# Reshaping a nanobody against a bacterial DinB family protein

The surface this nanobody covers on its target, a bacterial DinB family protein, is made of helices, the loops beside them and a short stretch of strand. It is rich in histidines and mixes hydrophobic side chains with charged ones.

Target sequence: MGISASTRTRLATQLDALAVILDGGNAGLAEIRPADGGWSAKENVAHLARHAHVFLERLERLLREERPNLGTYHPEQDPEWPSWRSLSLDEALRRLRSARARLIARVDTLSDEQARRVGIHPVLGEMNVGRWLEFFLLHEAHHLYFTMRRLGQARQSPR

Starting nanobody (VHH) sequence: QVQLQESGGGLVQPGGSLRLSCAASGSISNLIVMGWYRQAPGKQREQVATIFIFGSLNYADSVKGRFTISRDNAKNTVYLQMNSLKPEDTAVYYCNALVFKEDADEEPSWGQGTQVTVSS

The two are predicted to dock like this:
């Protein structure tokens, strides 16, 4: 079984939500960090951009290696994260869209044999390429939600 | 954080059945997956069954057709119905919940484990 039409459709369209999330004056609030020390909306977008590049590397390992142990990604342990965290919103969006185009192109070339290859997640266990893509999309959707929440919180910030 | 309370383990004869329960409480609003894992003496922990918040299920090949995972959303509880038990199923069974965190990707929470022993 190859990659499902549902997975391909969400891969192609899920980031369209950012146009709605960042509409109007919301983009101007993106740098505001919450008082609790969490990420700003812009930092969530930067994380998505960096995570997409990490996932592209995971996908190539799935295709190259036999049952690789892919680990969990931890931004605080990623030596690249500080430079990504400091990106402007516009640059983070450019990198995110660029990585998405690369991911779609790579997925479009997968054979059924390649789609059956598996890698090990330390918690979820053995997953084939399709399930790795589903987890990637779920993680992305979650951070799209956090981006929206941080913009809402920033609109409510007292002066 | 997420707190997990397992129950239902015990001693059973081959061919018998057990039903494991795992109740989740605490910070469960970002819960995405719950599941059962097991670890036999001297072996690595292995996935047994998982259930995504959207209802999608995944089973280890060794338990397909014998084990069923289900969820009661009102109680935030997952169950593992284990039928046709074999000595090879003897292990400590752990409940797991996976949540997404904003400033880290995913974070697992684990239960304390419940012993399942299948012996004649």
């Amino acid at each position: 079984m190859g990659i499902s039409a549902s997975t391909r459709t969400r891969l192609a369209t899920q980031l369209d939500a950012l146009a709605v999330i960042l509409d109007g004056g919301n983009a101007g609030l993106a740098e505001i960090r919450p008082a609790d020390g969490g990420w700003s909306a812009k930092e969530n977008v930067a994380h998505l951009a960096r995570h997409a590049h990490v996932f592209l590397e995971r996908l190539e390992r799935l295709l190259r290696e036999e049952r690789p142990n892919l680990g969990t990604y931890h931004p605080e342990q990623d030596p690249e994260w500080p430079s990504w965290r400091s990106l402007s919103l516009d640059e983070a969006l450019r990198r995110l869209r660029s990585a998405r185009a690369r991911l779609i192109a790579r997925v479009d070339t997968l054979s059924d044999e390649q789609a059956r290859r598996v890698g090990i997640h330390p918690v979820l266990g053995e997953m084939n390429v399709g399930r790795w893509l589903e987890f990637f999309l779920l993680h992305e959707a979650h951070h799209l939600y956090f981006t929206m929440r941080r913009l809402g919180q920033a609109r409510q910030s007292p002066r | 954080q997420v707190q997990l309370q397992e129950s239902g383990g015990g001693l059973v004869q081959p061919g018998g059945s057990l039903r494991l329960s795992c109740a989740a409480s605490g910070s469960i609003s970002n819960l995405i997956v719950m599941g059962w894992y097991r670890q036999a003496p001297g072996k690595q922990r292995e996935q047994v069954a998982t259930i995504f918040i959207f209802g999608s299920l995944n089973y280890a090949d060794s338990v397909k057709g014998r084990f069923t995972i289900s969820r009661d959303n009102a109680k935030n509880t997952v169950y593992l119905q284990m039928n046709s038990l074999k000595p090879e199923d003897t292990a400590v069974y752990y409940c797991n919940a996976l949540v997404f965190k904003e400033d880290a990707d995913e974070e697992p929470s684990w239960g304390q484990g419940t012993q399942v022993t299948v012996s004649s």

Residues are numbered sequentially along each chain, not by an antibody scheme. Every structure and every effect on binding described here comes from computation rather than experiment. Each variant is built on, and compared with, the best design so far, called the parent. Replacements are always in the binder, whose binding loops are CDR1, CDR2 and CDR3.

## Lys101 to Trp, Glu102 to Gln, Pro108 to Trp

Changing Lys101 to Trp, Glu102 to Gln and Pro108 to Trp leaves the prediction about level. CDR3 sheds charges and gains large aromatic rings, but the model cannot place either version reliably on the target. The starting design remains the parent.

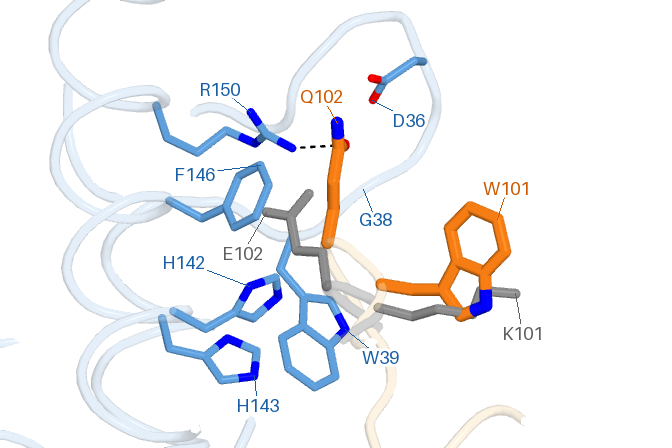
Glu102 to Gln and Lys101 to Trp, with old side chains in gray, new ones in orange and target residues, including Trp39, Phe146 and Arg150, in blue. The close-ups each come from a single predicted structure, whose polar contacts are dashed; the text follows the consensus of the predictions, so the two can differ.

## Leu57 to Thr, Asn58 to Met

In CDR2, Leu57 to Thr with Asn58 to Met is predicted to stabilize the complex. The binder now takes a definite position, with Met58 grazing target Leu124, Glu126 and Arg131, while Thr57 makes no lasting contact. Such light contacts do not explain the gain. Both replacements carry forward.

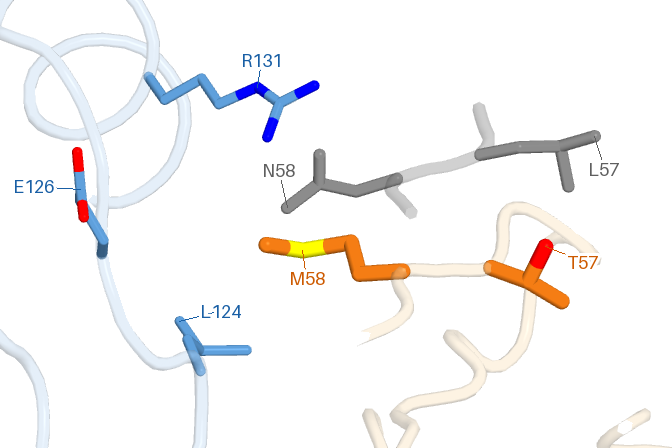
Asn58 to Met and Leu57 to Thr, with target Leu124, Glu126 and Arg131.

## Ile32 to Val, Val99 to Ser, Asp103 to Pro

The variant with Ile32 to Val, Val99 to Ser and Asp103 to Pro comes out ahead in the prediction and becomes the parent. In CDR1, Ile32 only brushes target Phe135, whereas the smaller valine rests against target Leu138 and His142. In CDR3, Pro103 keeps the aspartate's contact with target Trp39, adds Glu76 and may stiffen the loop. Position 99 has no steady contact either way.

Binder Phe54 also gains target Leu138, while binder Asn30 and Leu98 leave target His142 and Leu124, respectively. A better fit against the helices is plausible, but no single replacement can take the credit.

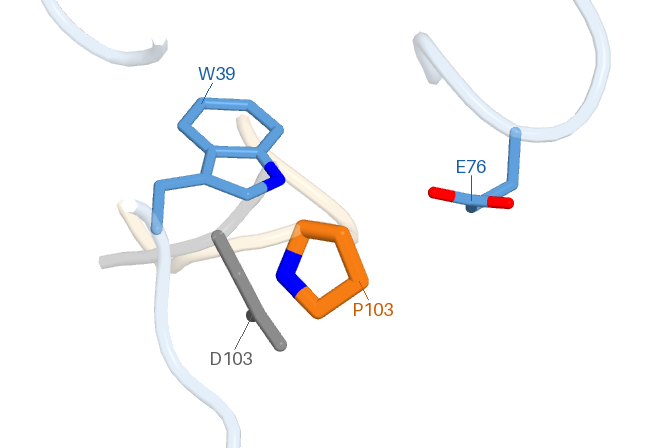
Asp103 to Pro, with target Trp39 and Glu76.

## Ser56 to Tyr, Leu98 to Tyr

Together, Ser56 to Tyr and Leu98 to Tyr are predicted to destabilize the complex severely. In CDR2, Tyr56 keeps the serine's hydrogen bond to target Arg131 and adds packing there. In CDR3, Tyr98 retains target His121, Val123 and Phe135, adding Leu124 and a hydrogen bond to His121. Binder Glu106 loses its backbone hydrogen bond to target His74, but the contacts hardly explain so large a setback. The parent stays.

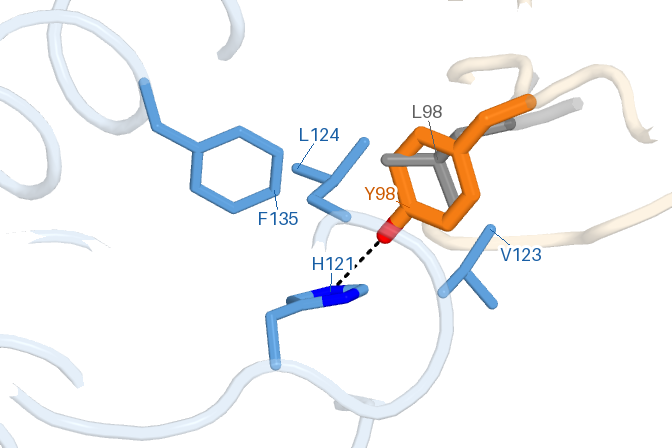
Leu98 to Tyr, with target His121, Val123, Leu124 and Phe135.

## Phe100 to Glu, Asp105 to Thr, Glu106 to Tyr

With Phe100 to Glu, Asp105 to Thr and Glu106 to Tyr, the nanobody is far less likely to bind, by the model. It no longer docks reliably and is dropped.

The parent shows what these CDR3 residues provide. Phe100 lies against target Phe135, Leu138, His139 and His142. Asp105 hydrogen-bonds to target His47, His139 and His143. Glu106 forms a salt bridge with target Arg58 and hydrogen-bonds to His121 and the Tyr73 backbone. Putting a charge on a hydrophobic patch while removing well-partnered carboxylates probably undoes this arrangement.

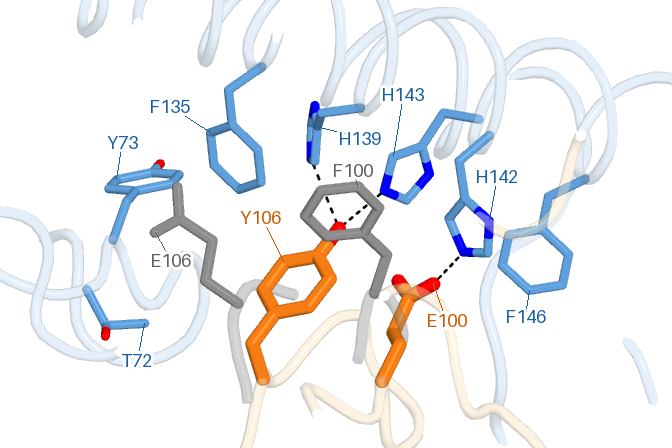
Glu106 to Tyr and Phe100 to Glu, with target residues including Tyr73, Phe135, His139 and His142.

## Ala97 to Val, Ala104 to Val

Ala97 to Val plus Ala104 to Val, both in CDR3, comes out behind in the prediction and is not kept. Local contacts are unchanged: residue 97 skims target Val123, and the backbone of residue 104 bonds to target His74. Elsewhere, binder Leu98 gains target Leu124, but binder Phe52 and Phe54 lose their packing on Leu124 and Leu138, and Glu106 loses its backbone bond to target His74. The branched valines may shift the loops.

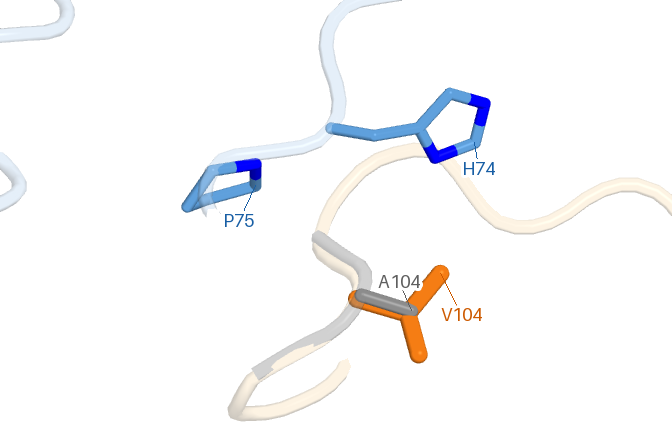
Ala104 to Val, with target His74 and Pro75.

## Thr50 to Met, Glu106 to Ala

A large destabilization is predicted for Thr50 to Met with Glu106 to Ala.

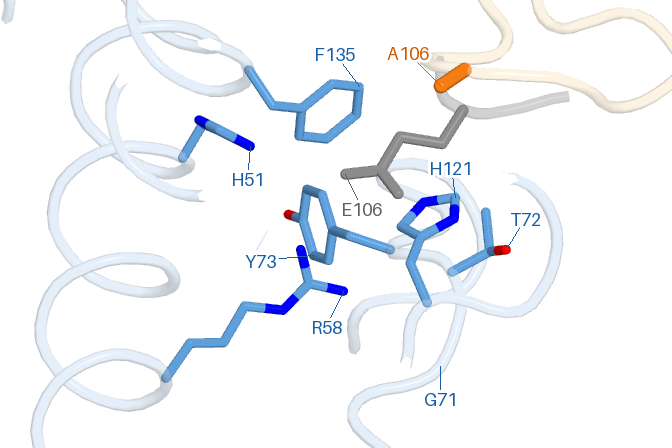
Glu106 to Ala, with target residues including His51, Arg58, Tyr73 and His121.

## Thr57 to Asp, Asn96 to Gln

Thr57 to Asp with Asn96 to Gln, made on the same parent, leaves the nanobody less likely to bind, by the model. Asp57 forms a backbone hydrogen bond to target Arg131, which the threonine only grazes. In CDR3, Gln96 turns a light touch on target Val123 into packing. These apparent gains do not account for the result, and the parent is retained.

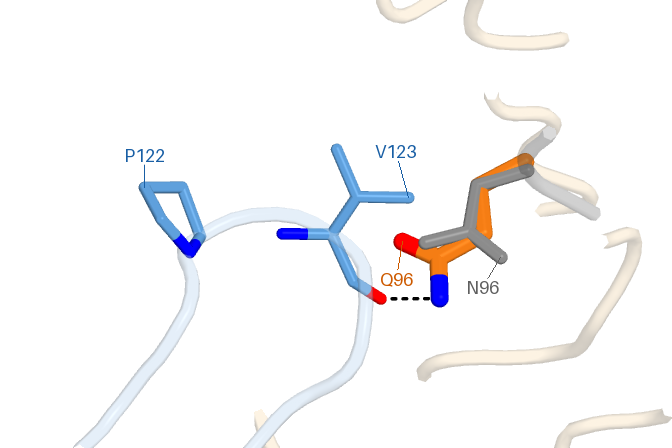
Asn96 to Gln, with target Pro122 and Val123.

## Val33 to Ala, Lys101 to Thr

Combining Val33 to Ala and Lys101 to Thr is predicted to stabilize the complex, giving a new parent. In CDR1, Ala33 largely gives up the valine's packing on target Leu124. Binder Thr50 and Met58 now press against that leucine, and Thr50 hydrogen-bonds to its backbone, so the smaller residue may let CDR2 settle closer.

In CDR3, Thr101, like the lysine, touches the target only lightly. The gain comes despite binder Leu98 leaving target Phe135 and binder Glu106 losing its backbone bond to target His74, which suggests that bond is dispensable.

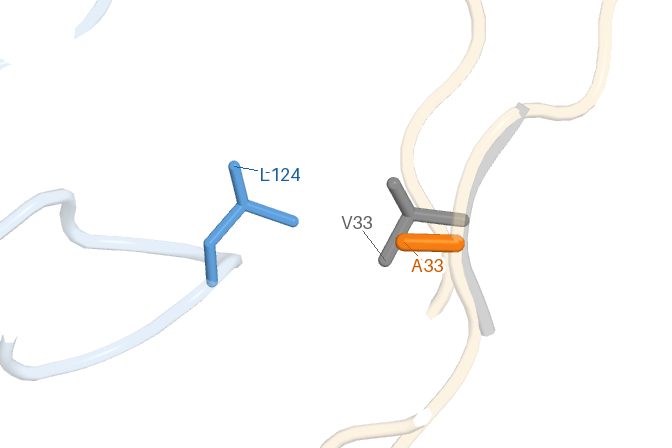
Val33 to Ala, with target Leu124.

## Phe54 to Leu, Met58 to Leu

Phe54 to Leu and Met58 to Leu, both in CDR2, make little difference to the prediction. Leu54 loses the ring's contact with target Leu138, and Leu58 keeps target Met127 and Arg131 but not Leu124. Binder Gln47 also loses its bond to the Leu124 backbone. These contacts seem to allow some latitude, but the parent stays.

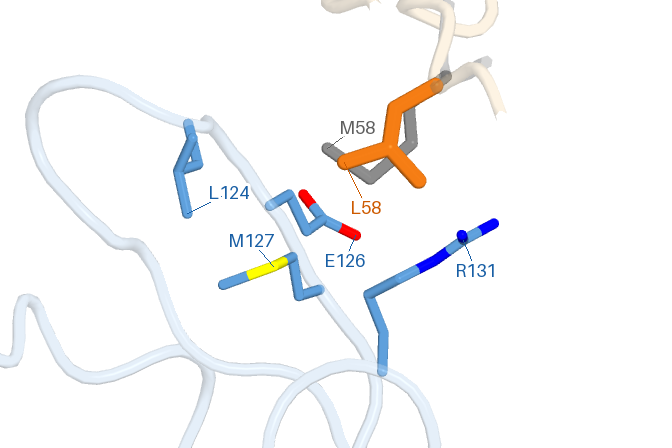
Met58 to Leu, with target Leu124, Glu126, Met127 and Arg131.

## Thr50 to Asp, Phe100 to Asn, Pro103 to Leu

The variant carrying Thr50 to Asp, Phe100 to Asn and Pro103 to Leu comes out far behind in the prediction. It has no dependable placement and is discarded. Asparagine probably cannot cover the helical patch as Phe100 does, and Asp50 would put a charge beside target Leu124. Losing the proline against target Trp39 may also contribute.

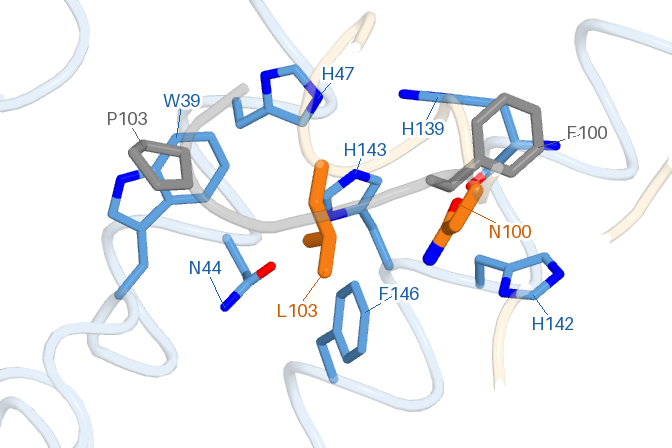
Phe100 to Asn and Pro103 to Leu, laid onto the parent's pose, with target residues including Trp39, His139 and His142.

## Glu102 to His, Pro108 to Leu

In CDR3, Glu102 to His with Pro108 to Leu is predicted to destabilize the complex greatly. Glu102 makes a salt bridge with target Arg150 and a hydrogen bond to Asn44. Histidine loses both, though it bonds to target His143. Leu108 extends the proline's contact with target Val123 to Thr72 and Pro122, while binder Asn30, Val32 and Gln47 each lose some packing. The new contacts probably cannot compensate for the lost charge pair, and the parent stands.

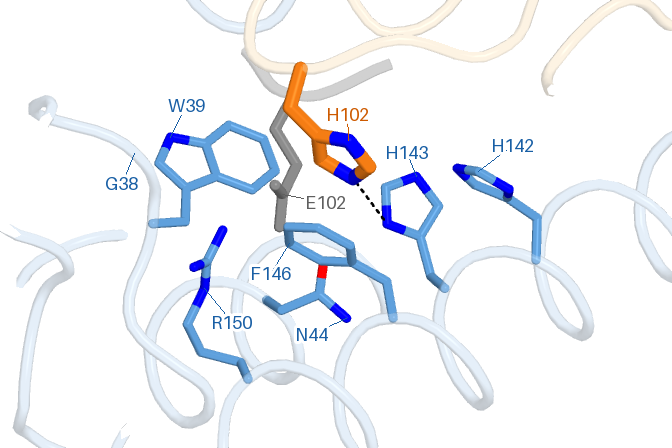
Glu102 to His, with target residues including Trp39, Asn44, His143 and Arg150.

## Phe100 to Val, Glu102 to Arg, Glu106 to Asp

After Phe100 to Val, Glu102 to Arg and Glu106 to Asp, binding is much less likely, by the model. No reliable complex emerges, and the variant is set aside. Each replacement is a plausible cause: valine offers less surface, arginine would face the like-charged target Arg150, and aspartate may be too short to reach target Arg58.

The earlier, discarded Ala106 variant shows what a short side chain can cost. Its alanine merely brushes target Thr72, forfeiting the Arg58 salt bridge and the bonds to Tyr73 and His121. Firmer packing of its CDR2 Met50 on target Leu124 evidently does not compensate.

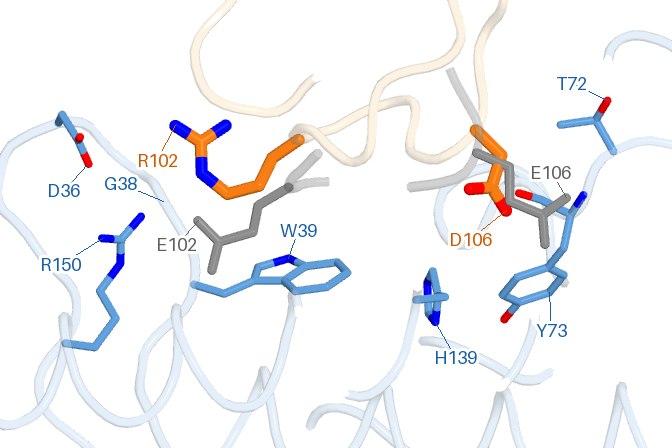
Glu106 to Asp and Glu102 to Arg, with target residues including Trp39, Tyr73 and Arg150.

## Thr57 to Pro, Phe100 to Tyr

Thr57 to Pro with Phe100 to Tyr falls behind in the prediction, so the parent is kept. Tyr100 preserves the phenylalanine's packing and adds a hydrogen bond to the backbone of target Phe135. Pro57 loses the backbone bond to target Arg131, binder Thr50 and Met58 loosen their hold on target Leu124, and binder Glu106 loses its bond to target His51. Proline may distort CDR2, although the added hydroxyl could share the blame.

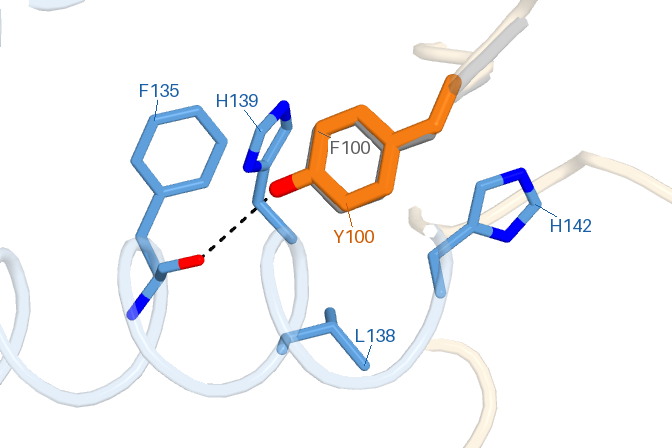
Phe100 to Tyr, with target Phe135, Leu138, His139 and His142.

## Ala97 to Val, Glu106 to Lys

Pairing Ala97 to Val with Glu106 to Lys is predicted to destabilize the complex sharply. The binder finds no convincing position, and neither replacement is kept. Lysine would bring a positive charge toward target Arg58. Since Val97 appears earlier in a milder setback, this charge reversal is the likelier cause.

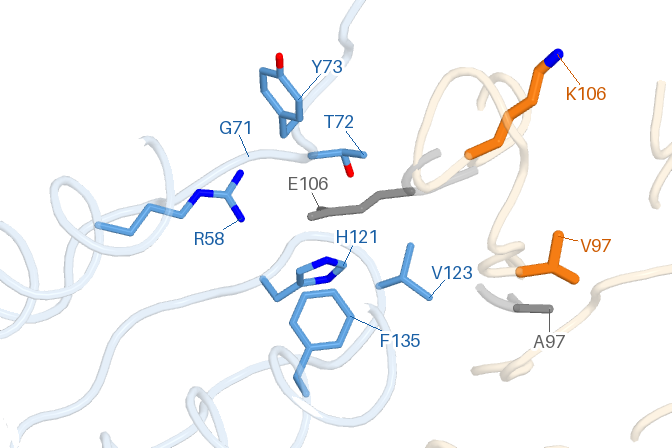
Glu106 to Lys and Ala97 to Val, with target residues including Arg58, Tyr73, His121 and Val123.

## Met58 to Pro, Asn96 to Gly, Leu98 to Phe

With Met58 to Pro, Asn96 to Gly and Leu98 to Phe, the variant comes out behind in the prediction and is not adopted. Phe98 adds target Phe135 to the leucine's contacts. However, Pro58 gives up packing on target Leu124, Met127 and Arg131, and Gly96 loses the hydrogen bond to the target's Val123 backbone. Binder framework residues Tyr37 and Gln47 also lose bonds to that loop, suggesting a looser fit around it.

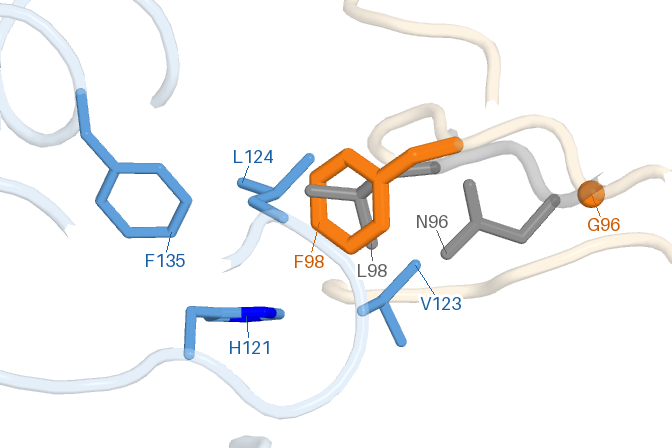
Leu98 to Phe and Asn96 to Gly, with target His121, Val123, Leu124 and Phe135.

## The resulting design

The best design overall: QVQLQESGGGLVQPGGSLRLSCAASGSISNLVAMGWYRQAPGKQREQVATIFIFGSTMYADSVKGRFTISRDNAKNTVYLQMNSLKPEDTAVYYCNALSFTEPADEEPSWGQGTQVTVSS

It carries Ile32 to Val, Val33 to Ala, Leu57 to Thr, Asn58 to Met, Val99 to Ser, Lys101 to Thr and Asp103 to Pro. By the model, it is far more likely to bind than the starting nanobody, and its interface is predicted with confidence.

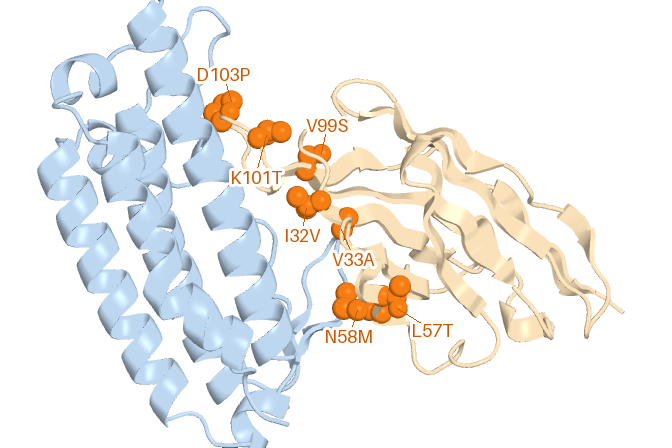
The whole final complex, with the target in pale blue, the binder in pale orange and side chains that differ from the start as orange spheres.

## What this target wants from a binder

The predictions favor a CDR3 that combines an aromatic ring with acidic side chains. Binder Phe100 covers the helical patch around target Phe135 and Leu138. Binder Glu102 and Glu106 pair with target Arg150 and Arg58, and Asp105 bonds to the target's histidine cluster.

Around the target loop bearing Val123 and Leu124, they favor moderate hydrophobic residues at binder positions 58 and 98, with Tyr37, Gln47, Thr50 and Asn96 hydrogen-bonding to the target backbone. Smaller side chains at 32 and 33 and proline at 103 accompany predicted gains.

They argue against removing or reversing the CDR3 acids, small or charged residues at 100, proline at 57 or 58, and tyrosines at 56 and 98 together. Because every variant combines replacements, these preferences remain inferences. Extra bulk often adds contacts without improving predicted binding, so the safer course is to preserve the ring and the charge pairs.